The starting design is a 94-residue minibinder directed at a DUF86 domain-containing protein from Planctomycetota. All structures and binding effects described here are calculated, and none is measured.

Target sequence: MNPEDQIRLRHMLDAAMEIQQYAQSSIRQDLNRDKKLVHSLVRLLEIIGKAASQTSKQLRDNVPSIPWPVLIGMRNRLIHAYFSINLDVVWSTSTEDIPPLIEELSKLFNKHYENNQ

Starting binder: NKAEEKLDKIGEKVFEKKTKKLSPKIRNKVEKLFEKIPKQFRHLLLFVLQNFGDDDDDDDDDDDEELEDLKELIEEMLDRAIKFVKKEEKKKKQ

Here is the predicted structure of the unmutated complex.
């Protein structure tokens, strides 16, 4: 795995873990009145999509368990439709899809350590 | 809901189209890999589609162009999965 891809994967994992922390300390209803929480979740989702777009084709071809085009497409939606974002979908993505993403990203770092140690 | 039904139908159709000429061994491995992705990342897929199915603007009557964007995303993920499985099977034959 080249160093630039490692950086992008680190950004994705760190952002995903932060989303998970926000989601674990919140309830869906908080999104209705806590604009800082919404902005934080949206920004972290944008970071994930941007980092995904910056990964090499070789990495993406070798990790089919991560839905690369969907992550990139998600960021495009957030940028273009910020004021019309569906909070139910933000919440369900943060609580239900981010944990499996963390697992897949973590596997990449664990596999990397095993091969280099 | 209607977006989830469209996702399920497109997923099945794309899977059958892309895998019907694969060997049973390759097809089975692709199916196991691809089965988890739609379930685990369903809301991300719906996220990409939310402008097509906004609650205030019900576009379910629109033509197949909206469905083509979803189909293309699913096809790209499946093509990547097929390429990966074929590559891994070549390594095992050595």
């Amino acid at each position: 795995m080249n160093p630039e891809d490692q950086i992008r994967l680190r950004h994705m994992l760190d952002a995903a873990m932060e989303i998970q922390q926000y989601a674990q300390s919140s309830i869906r209803q908080d999104l209705n009145r806590d604009k800082k929480l919404v902005h934080s979740l949206v920004r972290l989702l944008e970071i994930i999509g941007k980092a995904a777009s910056q990964t090499s084709k070789q990495l993406r071809d070798n990790v089919p368990s991560i839905p690369w085009p969907v992550l990139i497409g998600m960021r495009n939606r957030l940028i273009h439709a910020y004021f019309s974002i569906n909070l139910d979908v933000v919440w369900s993505t943060s609580t239900e899809d981010i944990p499996p993403l963390i697992e897949e990203l973590s596997k990449l770092f664990n596999k990397h350590y095993e091969n280099n140690q | 809901n209607k977006a989830e039904e469209k996702l399920d139908k497109i997923g099945e159709k794309v899977f059958e189209k892309k895998t019907k000429k694969l060997s049973p061994k390759i097809r089975n491995k692709v199916e196991k890999l691809f089965e988890k992705i739609p379930k685990q990342f369903r809301h991300l897929l719906l996220f990409v589609l939310q402008n097509f199915g906004d609650d205030d603007d019900d576009d379910d009557d629109d033509d197949d162009e909206e469905l083509e964007d979803l189909k293309e995303l699913i096809e790209e993920m499946l093509d990547r999965a097929i390429k990966f499985v074929k590559k891994e099977e070549k390594k095992k034959k050595q």

The binder meets the target through its second and third helices. On helix 2, Phe41, Leu44 and Phe47 rest on largely nonpolar target surface, while His43 hydrogen-bonds to target Asp97. On helix 3, Leu73, Glu76 and Met77 gather around target Pro69, and Arg80 and Lys83 form salt bridges with target Asp61. This design is the current lead until a mutant improves on it.

## Mutant 1: Phe41Glu, Leu45Ala

With Phe41Glu and Leu45Ala, computed binding drops sharply. No reliable pose emerges. In the current lead, Phe41 lies against target Pro67, Pro100 and Leu101, and its helix 2 neighbour Leu45 touches target Val70. Glutamate probably suits this nonpolar patch poorly, and alanine offers less packing surface.

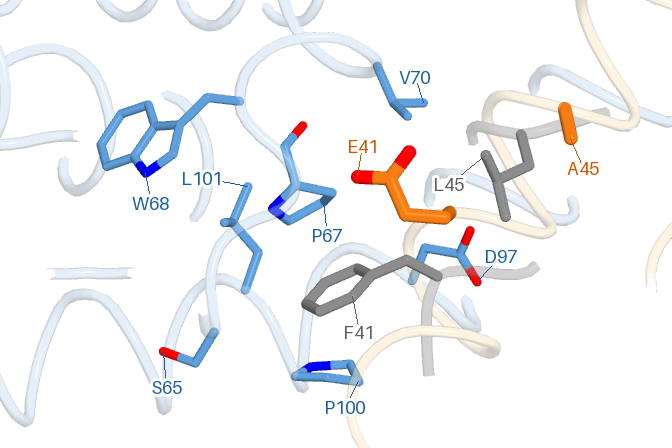
Phe41Glu and Leu45Ala are overlaid on the earlier pose near target Pro67, Val70 and Leu101, with old side chains gray, new ones orange and target residues blue. Throughout, dashed lines are the polar contacts of just the one model drawn; a bond that most other predictions lack is treated as absent in the text.

## Mutant 2: Phe84Leu, Lys87Gln

Phe84Leu and Lys87Gln make the binder far less likely to bind, by the model. Late in helix 3, Phe84 covers target Asn62 and Pro64, and Lys87 hydrogen-bonds to that asparagine. Losing the ring or the long donor could matter, but the mutant's placement is too uncertain to tell.

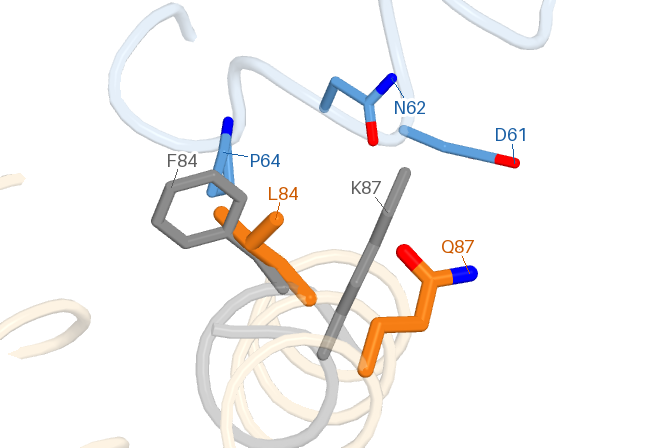
Phe84Leu and Lys87Gln are shown with target Asp61, Asn62 and Pro64.

## Mutant 3: Leu44Glu, Glu76Asp, Lys83Gln

The predicted effect of Leu44Glu, Glu76Asp and Lys83Gln is strongly negative. No dependable complex results. Leu44 normally nestles among target Leu71, Met74, Thr93 and Asp97, where a carboxylate would plausibly be costly. The other edits shorten a side chain touching target Pro69 and remove the charge paired with target Asp61.

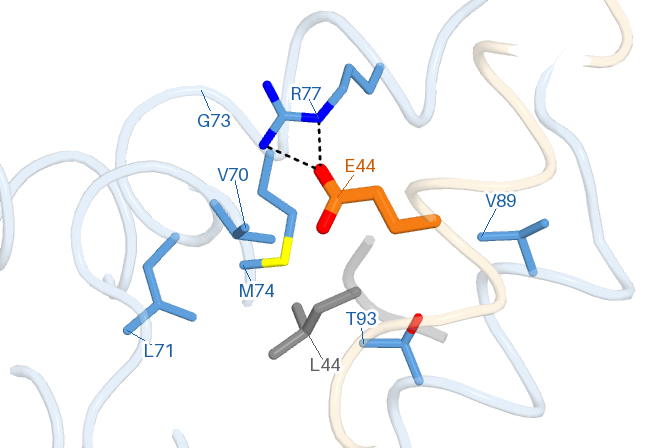
Leu44Glu is shown with target Leu71, Met74 and Thr93.

## Mutant 4: Phe41Val, Ala81Val

Computed binding falls steeply with Phe41Val and Ala81Val. The model cannot place this mutant with confidence. Valine is nonpolar but may be too short to span target Pro67, Pro100 and Leu101 as Phe41 does. Ala81 only grazes target Pro64, though a β-branched replacement could unsettle helix 3.

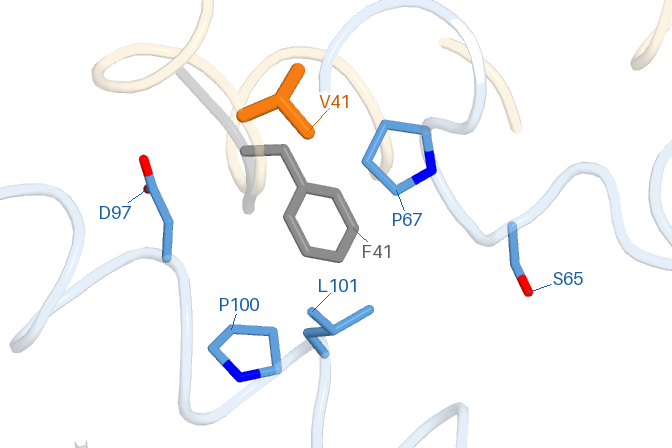
Phe41Val is shown with target Pro67, Pro100 and Leu101.

## Mutant 5: Gln40Arg, Phe84Tyr

Gln40Arg and Phe84Tyr yield a mutant that is more likely to bind, by the model. Arg40 on helix 2 keeps glutamine's contact with target Pro100 and adds salt bridges to target Glu103 and Glu104. Tyr84 preserves the ring against target Asn62 and Pro64. The new charge pairing is a plausible cause, although neither edit is tested alone. This becomes the current lead.

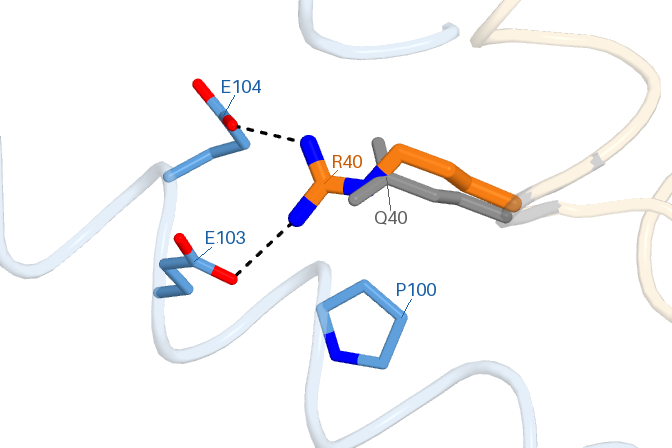
Gln40Arg is shown with target Pro100, Glu103 and Glu104.

## Mutant 6: Phe41His, Phe47Glu

For Phe41His with Phe47Glu, the predicted effect is heavily negative. The pose becomes unreliable. Phe47 ordinarily contacts target Met74, Leu78, Val89, Val90 and Thr93, a surface offering little to a charge. Histidine also brings polarity to the proline-rich patch beneath binder position 41, so both anchors may suffer.

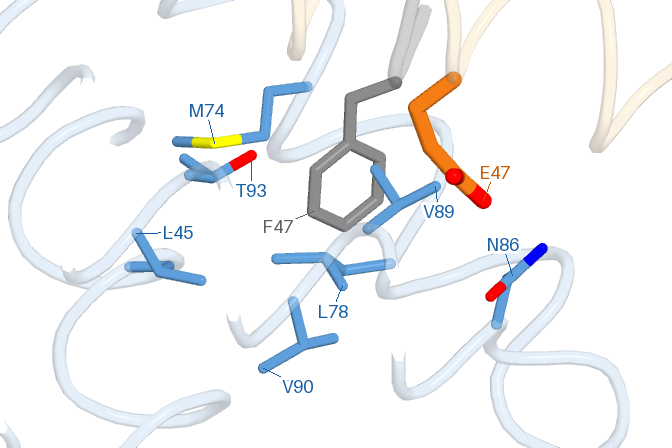
Phe47Glu is overlaid on the earlier pose near target Met74, Val89 and Val90.

## Mutant 7: Glu66Asp, Met77Tyr

Glu66Asp and Met77Tyr, both in helix 3, send computed binding far down. No convincing arrangement is found. Flexible Met77 fits against target Pro67, Pro69 and Val70, where a rigid ring may be hard to accommodate. Glu66 merely brushes target Arg77.

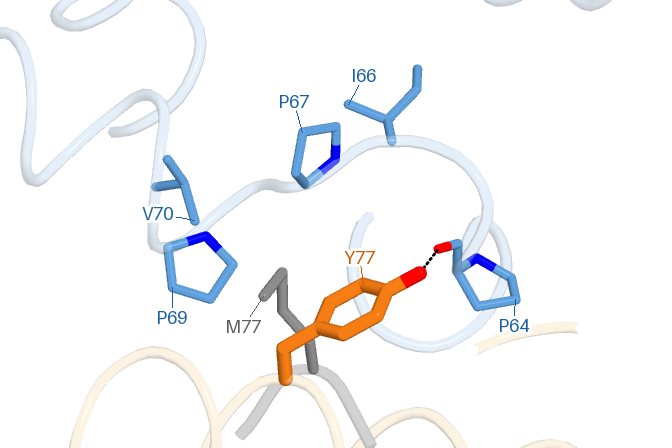
Met77Tyr is shown with target Pro67, Pro69 and Val70.

## Mutant 8: Asp54Asn, Glu76Trp

The mutant carrying Asp54Asn and Glu76Trp is much less likely to bind, by the model. Its position on the target is unresolved. Loop residue Asp54 scarcely reaches target Asn86, while Glu76 lies against target Pro69. Tryptophan might be too bulky there, but the contacts do not establish a cause.

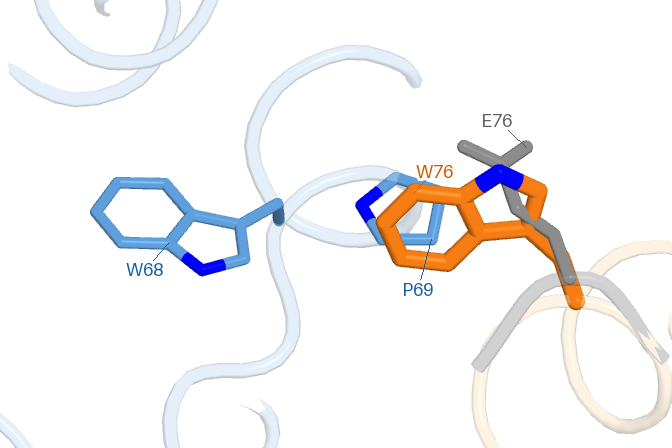
Glu76Trp is shown with target Trp68 and Pro69.

## Mutant 9: Leu44Lys, Leu45Ala

Leu44Lys with Leu45Ala has a large negative predicted effect. No trustworthy pose remains. Lysine could in principle pair with target Asp97, yet it replaces a leucine packed against target Leu71 and Met74. Mutants with either charge here fare badly, suggesting a nonpolar preference, though both carry other edits, here the trimming of Leu45 beside target Val70.

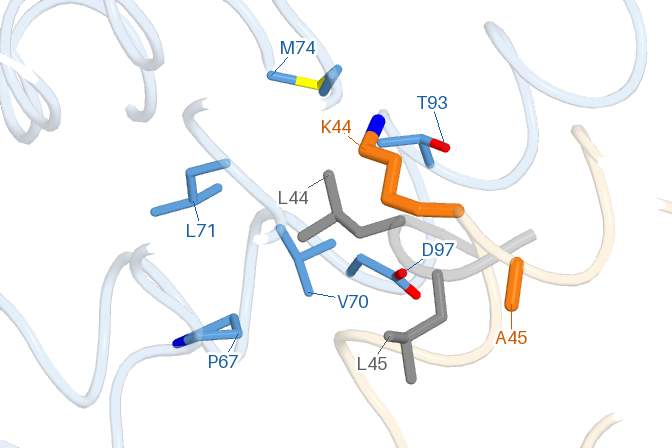
Leu44Lys and Leu45Ala are overlaid on the earlier pose near target Val70, Leu71 and Met74.

## Mutant 10: Asp69Glu, Arg80Gln, Ala81Met

Computed binding goes up with Asp69Glu, Arg80Gln and Ala81Met, all in helix 3. Asp69 has no stable partner, whereas the longer Glu69 forms a salt bridge with target Arg77. Gln80 settles on target Pro69, giving up arginine's contacts with target Arg60, Asp61, Pro64 and Trp68. That sacrifices a salt bridge but may relieve repulsion from Arg60. Met81, like alanine, hardly meets target Pro64. All three edits enter the current lead, their separate contributions unknown.

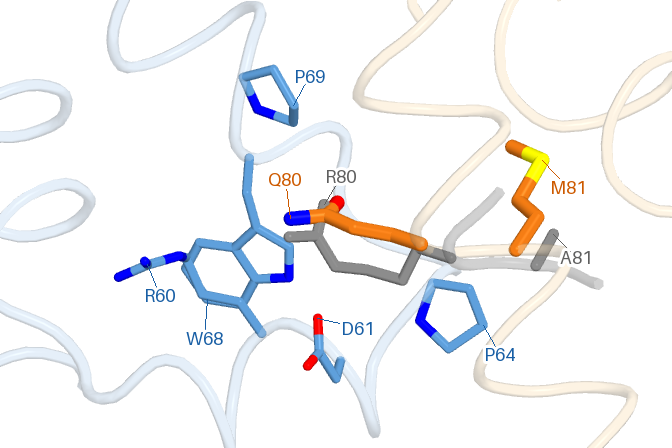
Arg80Gln and Ala81Met are shown with target Arg60, Asp61, Pro64 and Pro69.

## Mutant 11: Leu73Trp, Glu76Met

After Leu73Trp and Glu76Met, the binder is far less likely to bind, by the model. It has no well-defined pose. Both original side chains contact target Pro69, and added bulk may crowd this part of the interface despite offering more nonpolar surface.

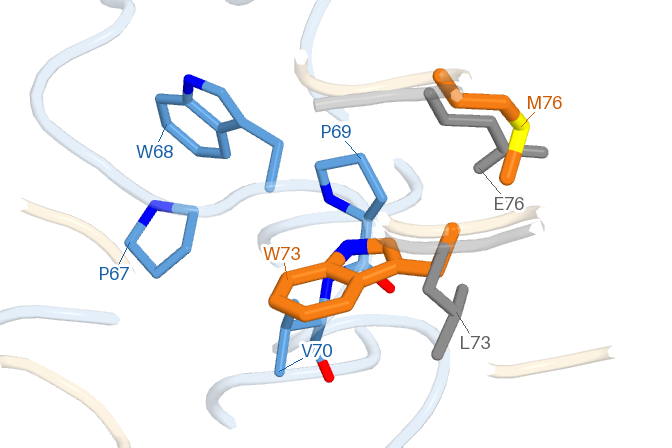
Leu73Trp and Glu76Met are overlaid on the earlier pose near target Trp68 and Pro69.

## Mutant 12: Ile37Lys, Val48Tyr, Gln80Leu

The predicted effect of Ile37Lys, Val48Tyr and Gln80Leu is negative. Each nevertheless adds contacts. Lys37 on helix 2 retains isoleucine's contact with target Ser65 and hydrogen-bonds to the backbone of target Pro64 and Ile66. Where valine makes only glancing contact, Tyr48 bonds to the backbone of target Val70, Gly73 and Met74. Leu80 reaches beyond target Pro69 to Asp61 and Trp68. However, binder His43 loses a hydrogen bond to target Asp97, possibly a sign that helix 2 sits less well.

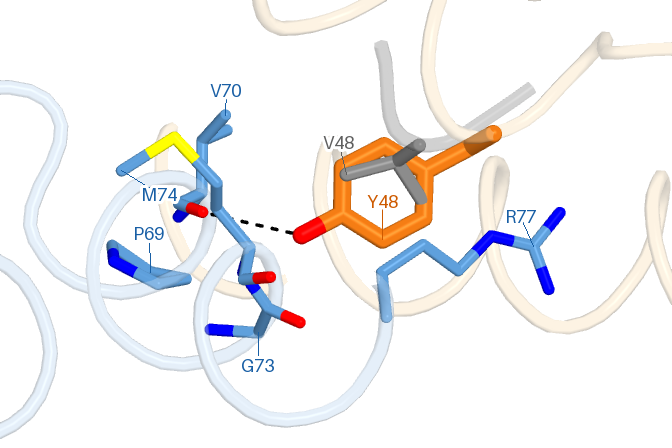
Val48Tyr is shown with target Val70, Gly73, Met74 and Arg77.

## Mutant 13: Phe41Asn, Lys87Arg

Phe41Asn and Lys87Arg lower computed binding greatly. Asn41 still touches target Pro67 but no longer Pro100 or Leu101, and binder Arg40 stops packing against target Glu104. Arg87 maintains lysine's hydrogen bond to target Asn62. Suspicion therefore falls on the missing phenyl ring, consistent with every other mutant at position 41.

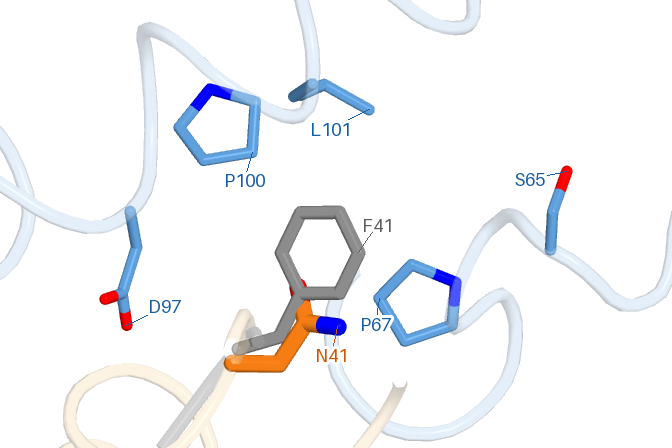
Phe41Asn is shown with target Pro67, Pro100 and Leu101.

## Mutant 14: Ile37Asp, Phe52Trp

Ile37Asp paired with Phe52Trp is much less likely to bind, by the model. No credible docking is obtained. Aspartate removes nonpolar surface beside target Ser65 and is a poor helix former, while tryptophan enlarges a loop residue resting on target Arg77. Either could be responsible.

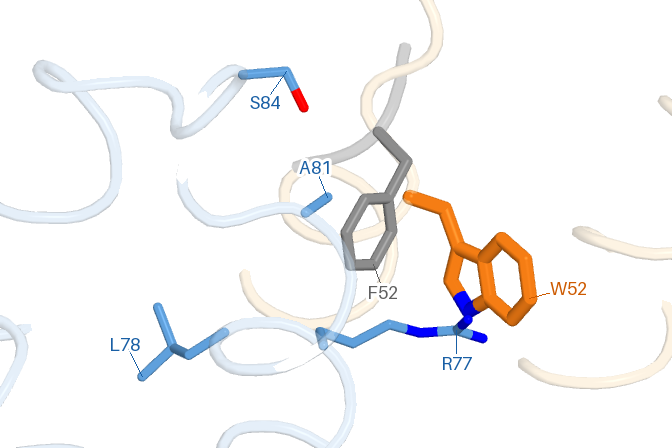
Phe52Trp is overlaid on the earlier pose near target Arg77, Leu78 and Ala81.

## Mutant 15: Phe47Leu, Glu76Gln

For Phe47Leu and Glu76Gln, the predicted effect is positive. Leu47 lets go of target Leu78 but retains Met74, Val89, Val90 and Thr93, and binder Val48 now packs against target Met74. The smaller side chain may let helix 2 settle more snugly. Gln76 keeps glutamate's length and its contact with target Pro69 without the charge. The pair is carried forward in the current lead.

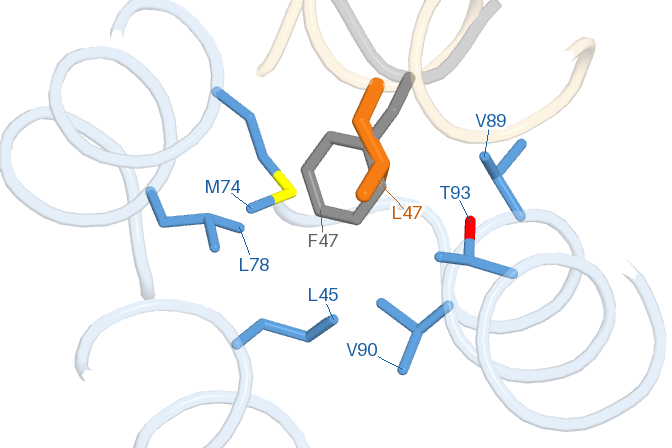
Phe47Leu is shown with target Met74, Leu78, Val89 and Val90.

## Mutant 16: Asn1Ser, Ala3Val, Asn51Leu

Computed binding is essentially unchanged by Asn1Ser, Ala3Val and Asn51Leu. Binder positions 1 and 3 make no lasting target contact before or after. Loop residue Asn51 only skims target Arg77, whereas Leu51 packs against target Arg77, Leu78 and Ile85. That gain may be offset as binder Arg40 and Leu47 lose packing with target Glu104 and Thr93, respectively. These edits are not retained.

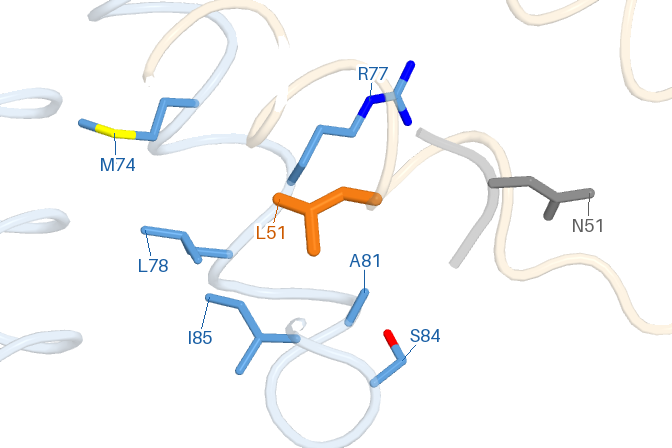
Asn51Leu is shown with target Arg77, Leu78 and Ile85, with the old binder overlaid on the new pose.

## Final design

Mutant 15 is the best overall, with a confidently modelled interface and far better predicted binding than the start. It carries Gln40Arg, Phe47Leu, Asp69Glu, Glu76Gln, Arg80Gln, Ala81Met and Phe84Tyr. The salt bridge from Glu69 to target Arg77 is not among its final contacts.

Final binder: NKAEEKLDKIGEKVFEKKTKKLSPKIRNKVEKLFEKIPKRFRHLLLLVLQNFGDDDDDDDDDDDEELEELKELIEQMLDQMIKYVKKEEKKKKQ

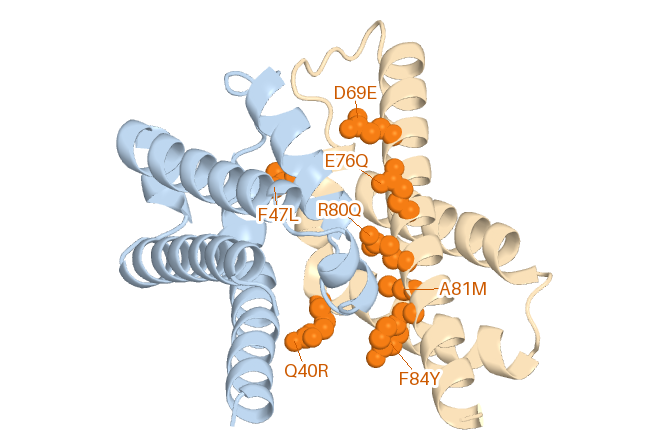
The whole final complex shows the target in pale blue, the binder in pale orange and side chains differing from the start as orange spheres.

## What the target asks of a binder

Because edits always come in groups, preferences at single positions are inferences. On binder helix 2, the predictions favor a nonpolar core: phenylalanine at 41 against target Pro67, Pro100 and Leu101, and leucines at 44 and 47 around target Met74 and Thr93. Beside it, they favor Arg40 facing target Glu103 and Glu104, with His43 bonded to target Asp97.

On helix 3, they favor moderately sized, uncharged side chains around target Pro69: Leu73, Gln76, Met77 and Gln80. Further along, the best design keeps Lys83 paired with target Asp61, a ring at 84 over target Pro64, and Lys87 bonded to target Asn62.

The predictions disfavor smaller or polar residues at binder position 41, charges at 44 or 47, and large aromatics at 73, 76 or 77. Extra contacts bring no computed gain in the mutants where those of His43, or of Arg40 and Leu47, are disturbed.